A minibinder against a bacterial histidine kinase

The surface covered by the binder was mostly helical, with small nonpolar patches set among charged side chains. It belonged to a histidine kinase from Pseudomonadota, possibly a single domain of that protein, and the binder was an 80-residue chain with three helices.

Target sequence: MHKLLDILASGIHDAKNQLFIAESIISAAEAAHGIPMGEARYAIEAAANRLSRTLTAYHLMRHDAAASITPTIVGDVCDEVMLAQRKHLAERGIDLNIDCQVFDEWPLDRDLVTDMLNNAVQNAGRFAGKAVQVSASTDDGWLCLRVDDDGPGFATLPPATGTGLMVAERLARLHHRHGRQGNLLLSNQGPLGGARFELRLP

Starting binder: QRRRRRYRLIIKRLLKEFERTLKKYEKNPKKYPNPEEFEIGVKYFNFFLKLAQKTKDEEKLEFAIYKLSQYRRFFKDFLR

Backbone model:
């Protein structure tokens, strides 16, 4: 059973990489020749993201998920999220702003944290009226990464069970330092009047 | 402007990591299962690097930097 699942996970990983290469070829052709291919790129990127989330869930269920903690410039994470999300949100009339007050490095898994923030921004964008903000600050030895929106907030707290939030909470807990463990906090009536997603990393 | 300075710093850091990636791959290319995929990745990293360096269009610049950031992750996954 586990050996079959490992074979399937390897196949999903390879398919994800092949989709990324295909998307890159399409993106390069669009940039070089001006042929609009946004729908194709979106579909490929969505498929690759689904495969990525499936692999993450598989590794968490196996208890073999591990964070690759490295010193990371926090602003680079915020900028990557901005570059990934701003155009899509702007097409829907939503401004995405970055307020990063952490100017140095922080030990974190750059890819996991970027994925968690991208997912939070995507969720915020579904319900925002005009604004989503990503912010970073420190508080008593914690790095605090936040996504705020101006929408109606979470309908329930805690939210109804969803794979995305459960995965994010477990990925936060992979960041363990100084006897502290990473944490995910969700709240309403944030600074923009809507929902707040807060990732706290030791 | 200050946004352009930030973008140049991001590109510089991505290039440093790319250089380390190439050195690691070139030490033992046969260690890795799909060397043709790595080499295609290098081709398109260089394409987007040139686009980022030459374009005057801010939207194209931002898109190119986004693609370069994705390649950092692609190469990391490939070399594990």
């Amino acid at each position: 059973m586990h050996k079959l699942l490992d074979i399937l996970a390897s196949g999903i990983h390879d398919a994800k990489n092949q989709l990324f290469i295909a998307e890159s070829i399409i993106s390069a052709a669009e940039a070089a020749h001006g042929i609009p291919m946004g729908e194709a790129r979106y579909a490929i990127e969505a498929a690759a993201n689904r495969l990525s989330r499936t692999l993450t869930a598989y590794h968490l269920m196996r208890h073999d998920a591990a964070a690759s903690i490295t010193p990371t410039i926090v602003g680079d994470v915020c900028d990557e999220v901005m570059l990934a999300q701003r155009k899509h949100l702007a097409e829907r009339g939503i401004d995405l702003n970055i307020d990063c007050q952490v100017f140095d490095e922080w030990p974190l898994d750059r890819d996991l944290v970027t994925d968690m923030l991208n997912n939070a921004v995507q969720n915020a964008g579904r319900f925002a009226g005009k604004a989503v903000q990503v912010s970073a600050s420190t508080d008593d030895g914690w790095l605090c990464l936040r996504v705020d929106d101006d929408g109606p907030g979470f309908a329930t707290l805690p939210p109804a069970t969803g794979t995305g939030l459960m995965v994010a909470e477990r990925l936060a807990r992979l960041h363990h330092r100084h006897g502290r463990q990473g944490n995910l906090l969700l709240s309403n009536q944030g600074p923009l009047g809507g929902a707040r997603f807060e990732l706290r990393l030791p | 402007q200050r946004r352009r300075r930030r973008y140049r710093l991001i590109i510089k850091r991505l290039l440093k990591e790319f250089e380390r990636t190439l050195k690691k791959y070139e030490k033992n290319p046969k260690k890795y299962p799909n060397p043709e995929e790595f080499e295609i990745g290098v081709k398109y990293f260089n394409f987007f690097l040139k686009l980022a360096q030459k374009t005057k269009d801010e939207e194209k610049l931002e898109f190119a930097i986004y693609k370069l950031s994705q390649y950092r992750r692609f190469f990391k996954d490939f070399l594990r």

All structures and effects on binding were computed, not measured, and reflect how a predictive model judged the interface. Each trial altered the working design, the best binder so far, which stayed the same unless a variant was adopted. Changes came in groups, so none could be judged alone.

Following F47K+R72Y, the binder was predicted to bind much more weakly. Its Phe47 had rested on the target's Ala28 and Ala31, and its Arg72 had formed a salt bridge with the target's Asp111. The variant could not be placed reliably, leaving its contacts unknown.

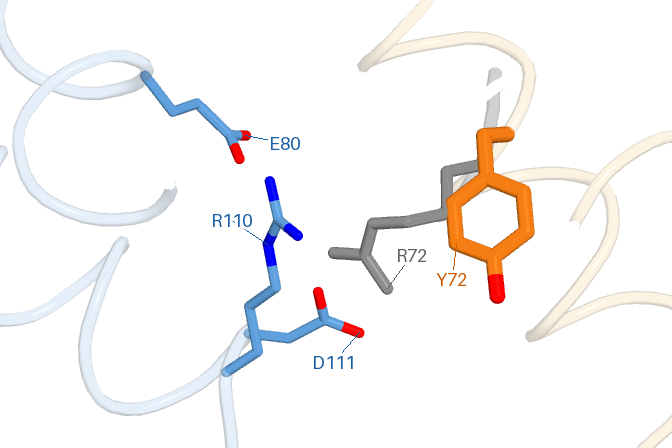
R72Y, overlaid on the earlier pose near target Glu80, Arg110 and Asp111, with the old side chain gray, the new one orange and target residues blue. Dashes in these pictures mark polar contacts in a single prediction; the text counts only contacts that most of the models share.

For predicted binding, F48L+E59K was detrimental. The binder's Phe48 had lain against target Ser27 and Ala28, and its Glu59 had paired with target Lys87. Neither replacement held a lasting contact. Leucine may have been too short, and lysine was probably repelled by its former partner.

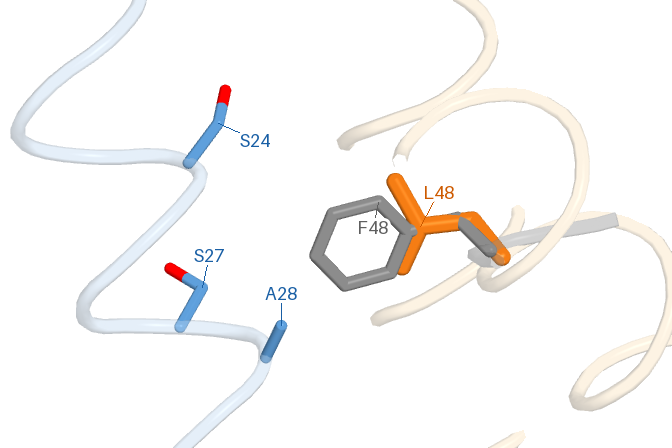
F48L near target Ser24, Ser27 and Ala28.

With E59D+F63Q, the prediction was for better binding, and this became the working design. The binder's Asp59 still touched target Lys87, though without the salt bridge. Its Phe63 had leaned on target Ser27 and Arg41, whereas Gln63 hydrogen-bonded to the Ser27 backbone, suggesting that a polar group suited this spot.

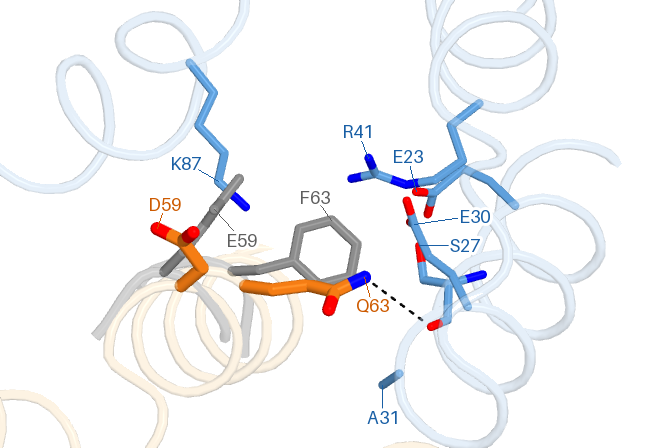
F63Q and E59D with target Ser27, Arg41 and Lys87.

The E37L+Y71R+R73W variant was predicted to bind far worse. The binder's Leu37 gained packing against target Gln18 and Ile21, and Arg71 kept the tyrosine's contact with target Phe20 and hydrogen bond to Ser24. Trp73, however, gave up the arginine's salt bridges to target Asp111 and Asp115, a plausible cost on so acidic a patch.

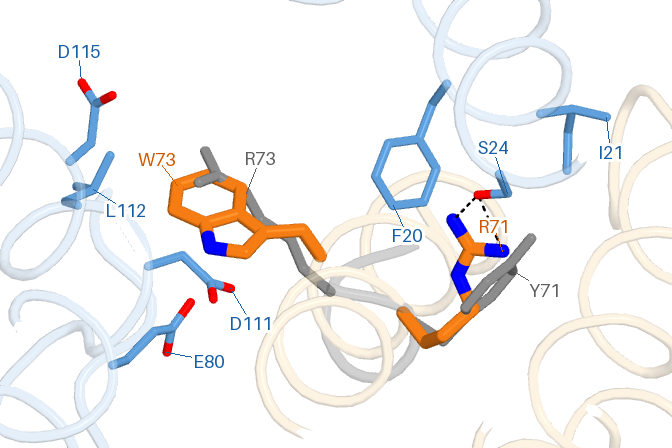
R73W and Y71R with target Phe20, Ser24, Asp111 and Asp115.

Following I10M+K67L, predicted binding was about as strong as before, and the working design stood. The binder's Met10 only grazed target Asp79, where isoleucine had packed. Leu67 traded the lysine's bonds to target Glu23 and Ser24 for nonpolar contact with Phe20, which may have compensated.

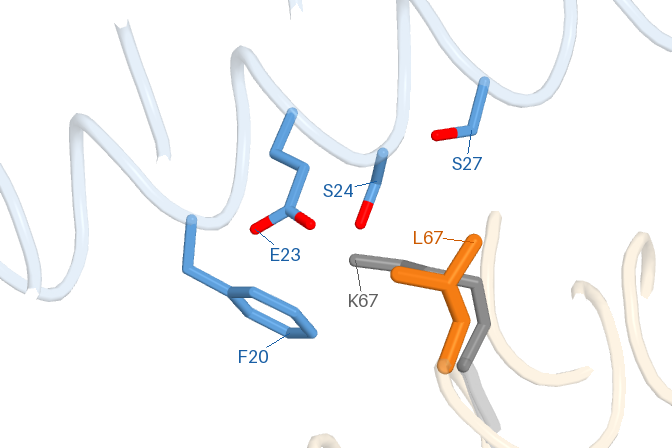
K67L beside target Phe20, Glu23 and Ser24.

In terms of modelled binding, I10L+E37Q was beneficial, and both changes were kept. Binder residue 10 shifted from target Asp79 to Asp76, and the binder's Lys67 gained contact with target Phe20. Gln37, like the glutamate, only skimmed the surface, but losing a negative charge near target Asp14 may have helped.

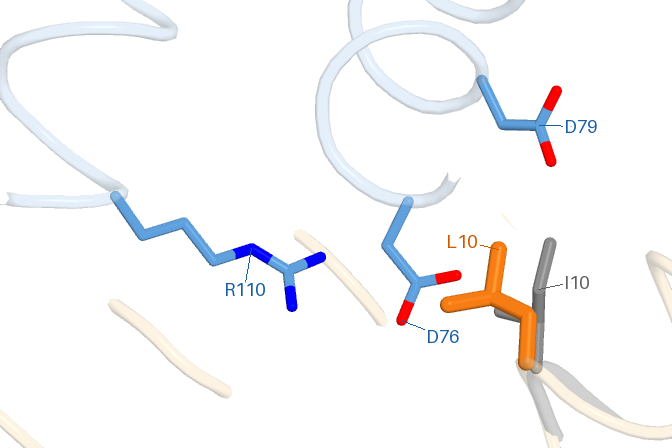
I10L near target Asp76 and Asp79.

For R13H+Y44L+F47L, the computed result was worse binding. The binder's His13 made a hydrogen bond to target Asp76 in place of the arginine's salt bridge. Leu44 kept target Ser24 but lost Ile25 and Ala28, while Leu47 still reached Ala28. The weaker charge pairing, the reduced packing or both could have been responsible.

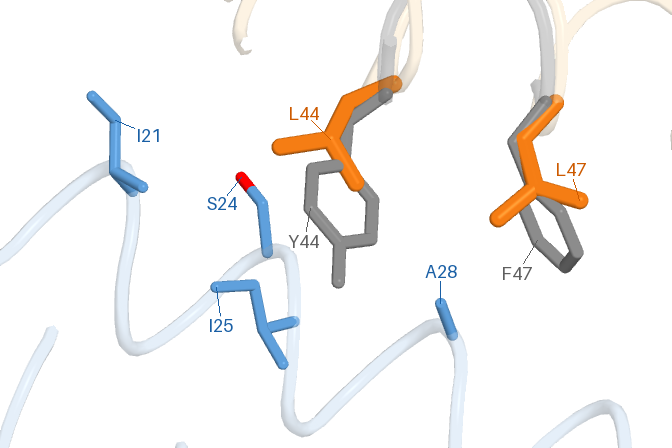
Y44L and F47L against target Ser24, Ile25 and Ala28.

The G41P+Y44N variant was expected to bind about as well and was not adopted. The binder's Asn44 made only glancing contact with target Ser24, Ile25 and Ala28, but Pro41 and Gln37 now rested on target Ile21. The tyrosine thus seemed dispensable, at least with new packing nearby.

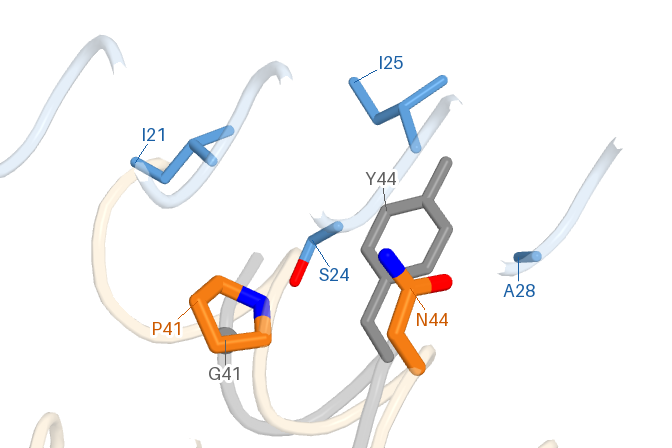
Y44N and G41P near target Ile21, Ser24, Ile25 and Ala28.

Following Q37R+R72M, the binder was computed to bind more weakly. Its Arg37 gained a salt bridge with target Asp14, where glutamine had scarcely reached. Its Met72 lost the bridge to target Asp111 and found no stable partner, so the new ion pair apparently did not repay the old one.

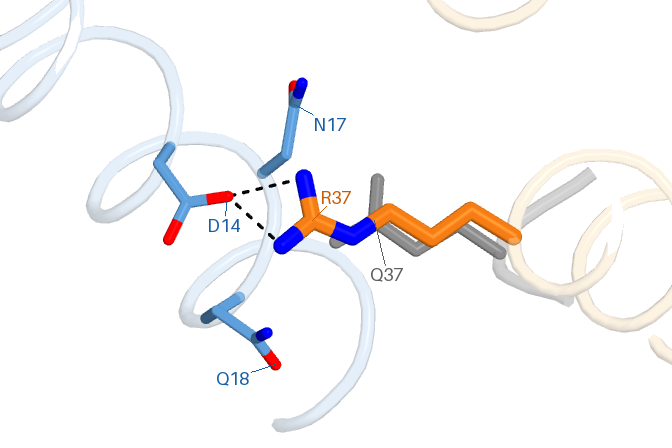
Q37R near target Asp14, Asn17 and Gln18.

As far as predicted binding went, Y44L+E62D+I65E was strongly detrimental. The binder's Leu44 kept target Ser24 and Ile25 but lost Ala28. The shorter Asp62 lost both the salt bridge to target Arg86 and contact with Leu83, from which Glu65 also largely withdrew. Uncovering that nonpolar leucine was a likely cost.

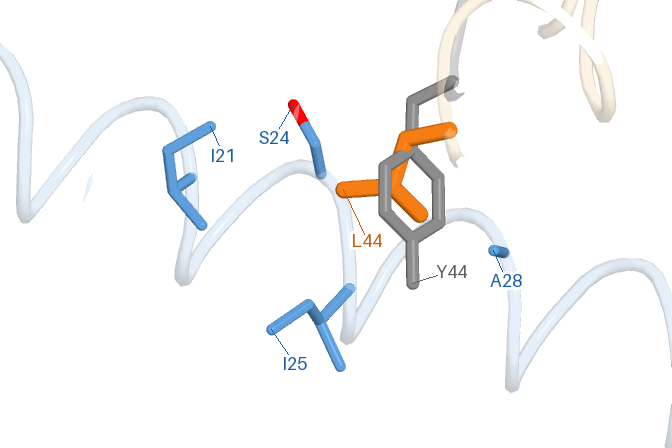
Y44L against target Ser24, Ile25 and Ala28.

With K60Q+Y66F, the model indicated about the same binding, and neither change was kept. The binder's Gln60 lost the lysine's hydrogen bond to the backbone of target Ala31. Phe66 lost the tyrosine's bond to target Glu45 but stayed on Leu83 and Ala84, suggesting that the ring mattered more than the hydroxyl.

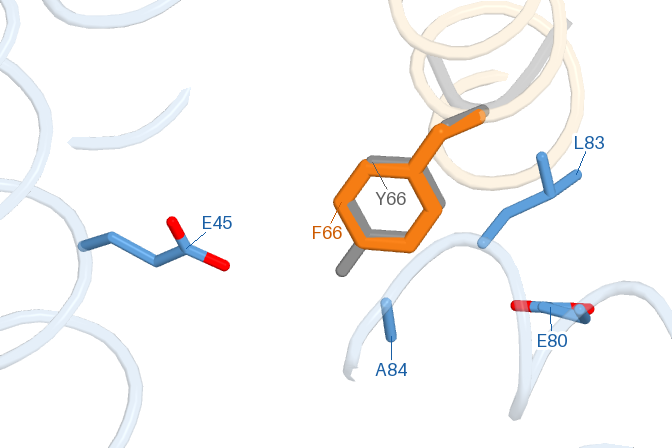
Y66F with target Glu45, Leu83 and Ala84.

The Q37N+F48W+S69R variant was modelled as binding far worse. The binder's Asn37 remained peripheral, Trp48 extended its packing to target Ala31, and Arg69 added a salt bridge with target Glu80. These gains did not explain the result, though the extra bulk may have disturbed the fit, since binder Tyr44 left target Ser24 and binder Tyr66 left target Leu83.

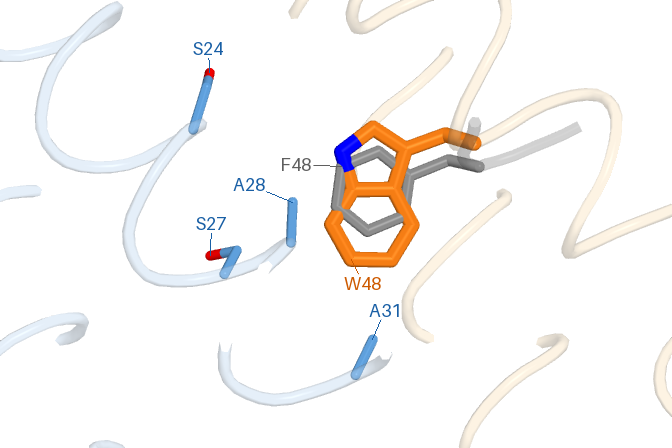
F48W over target Ser27, Ala28 and Ala31.

Following R13E+K67R, binding was predicted to be much weaker. The binder's Arg67 preserved the lysine's bonds to target Glu23 and Ser24. Its Glu13, however, turned a salt bridge with target Asp76 into a meeting of like charges and lost contact with Ile73, making it the likelier cause.

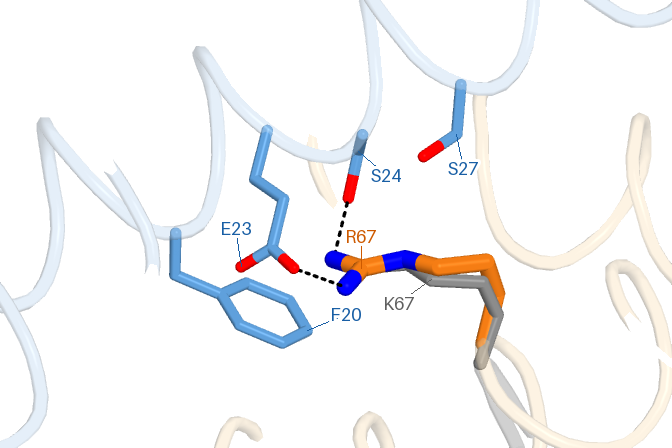
K67R beside target Phe20, Glu23, Ser24 and Ser27.

For computed binding, I40A+E62V was detrimental. The binder's Ala40 still touched target Ile21, as isoleucine had. Val62 stayed on target Leu83 but could not pair with Arg86. That bridge had also vanished with aspartate, suggesting that both the charge and the reach of glutamate counted.

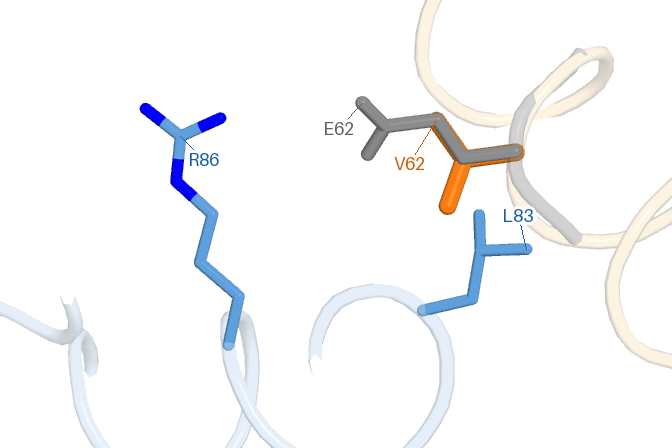
E62V near target Leu83 and Arg86.

For R6I+R72S, the prediction was far worse binding. The binder's Ile6 lost the salt bridge to target Asp79, and Ser72 lost the one to target Asp111. Every variant lacking Arg72 had now fared worse, which suggested that it was useful despite lying near the target's like-charged Arg110.

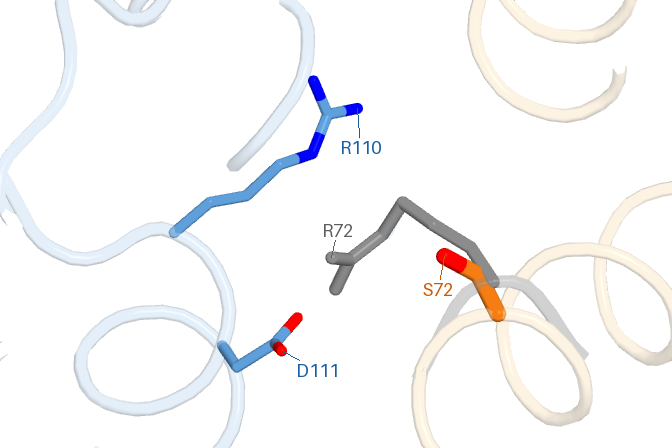
R72S near target Arg110 and Asp111.

The S69A+Y71L+D77E variant was predicted to bind better and was adopted. The binder's Ala69 stayed against target Glu80, and Leu71 kept target Phe20 while giving up the hydrogen bond to Ser24. Asp77 had sat near the like charge of target Asp111, whereas the longer Glu77 paired with target Lys16, a plausible source of the gain.

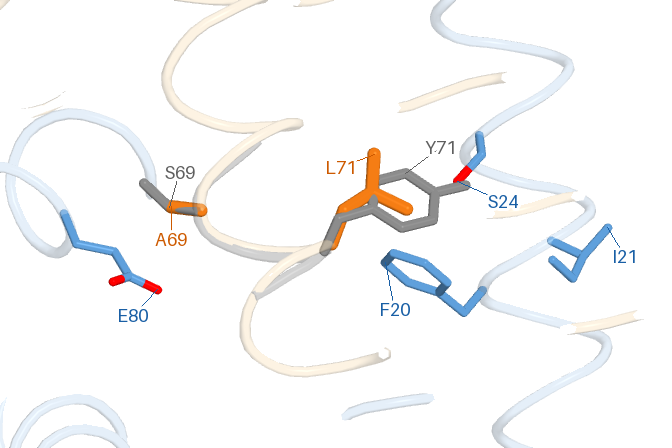
Y71L and S69A with target Phe20, Ser24 and Glu80.

This last design was the best overall, carrying I10L+E37Q+E59D+F63Q+S69A+Y71L+D77E. Its interface was modelled with confidence, and it was predicted to bind far better than the starting binder.

Final binder: QRRRRRYRLLIKRLLKEFERTLKKYEKNPKKYPNPEQFEIGVKYFNFFLKLAQKTKDEDKLEQAIYKLAQLRRFFKEFLR

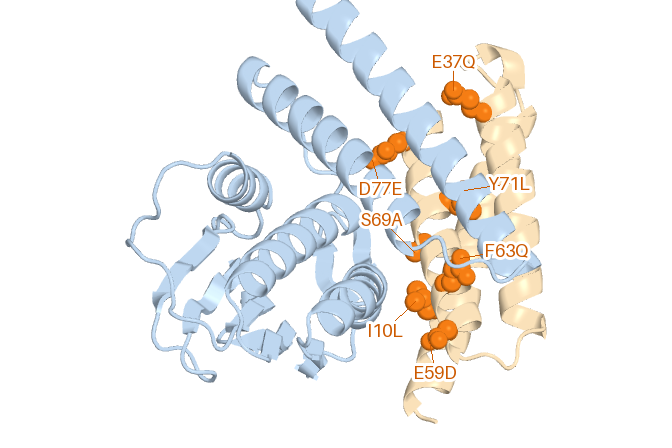
The final complex, with the target pale blue, the binder pale orange and side chains that differ from the start as orange spheres.

The predictions favored a binder that matched the target's charges, chiefly through its first and third helices. They favored arginine at binder positions 6, 13, 72 and 73, facing target Asp79, Asp76, Asp111 and Asp115, respectively. Acidic side chains suited binder positions 59, 62 and 77, opposite target Lys87, Arg86 and Lys16, with glutamate preferred at the latter two.

Between these charges, the favored design covered target Ser27, Ala28 and Ala31 with its Phe47 and Phe48, target Leu83 with its Ile65 and an aromatic ring at 66, and target Phe20 with its Leu71 and the untested Phe74. Leucine at binder position 10, glutamine at 37 and 63, and alanine at 69 arrived with predicted gains, while 60 and 67 appeared tolerant. The predictions argued against reversing or removing the paired charges, putting a charge against target Leu83, and adding bulk at binder positions 48 and 69 together, even when that made new contacts.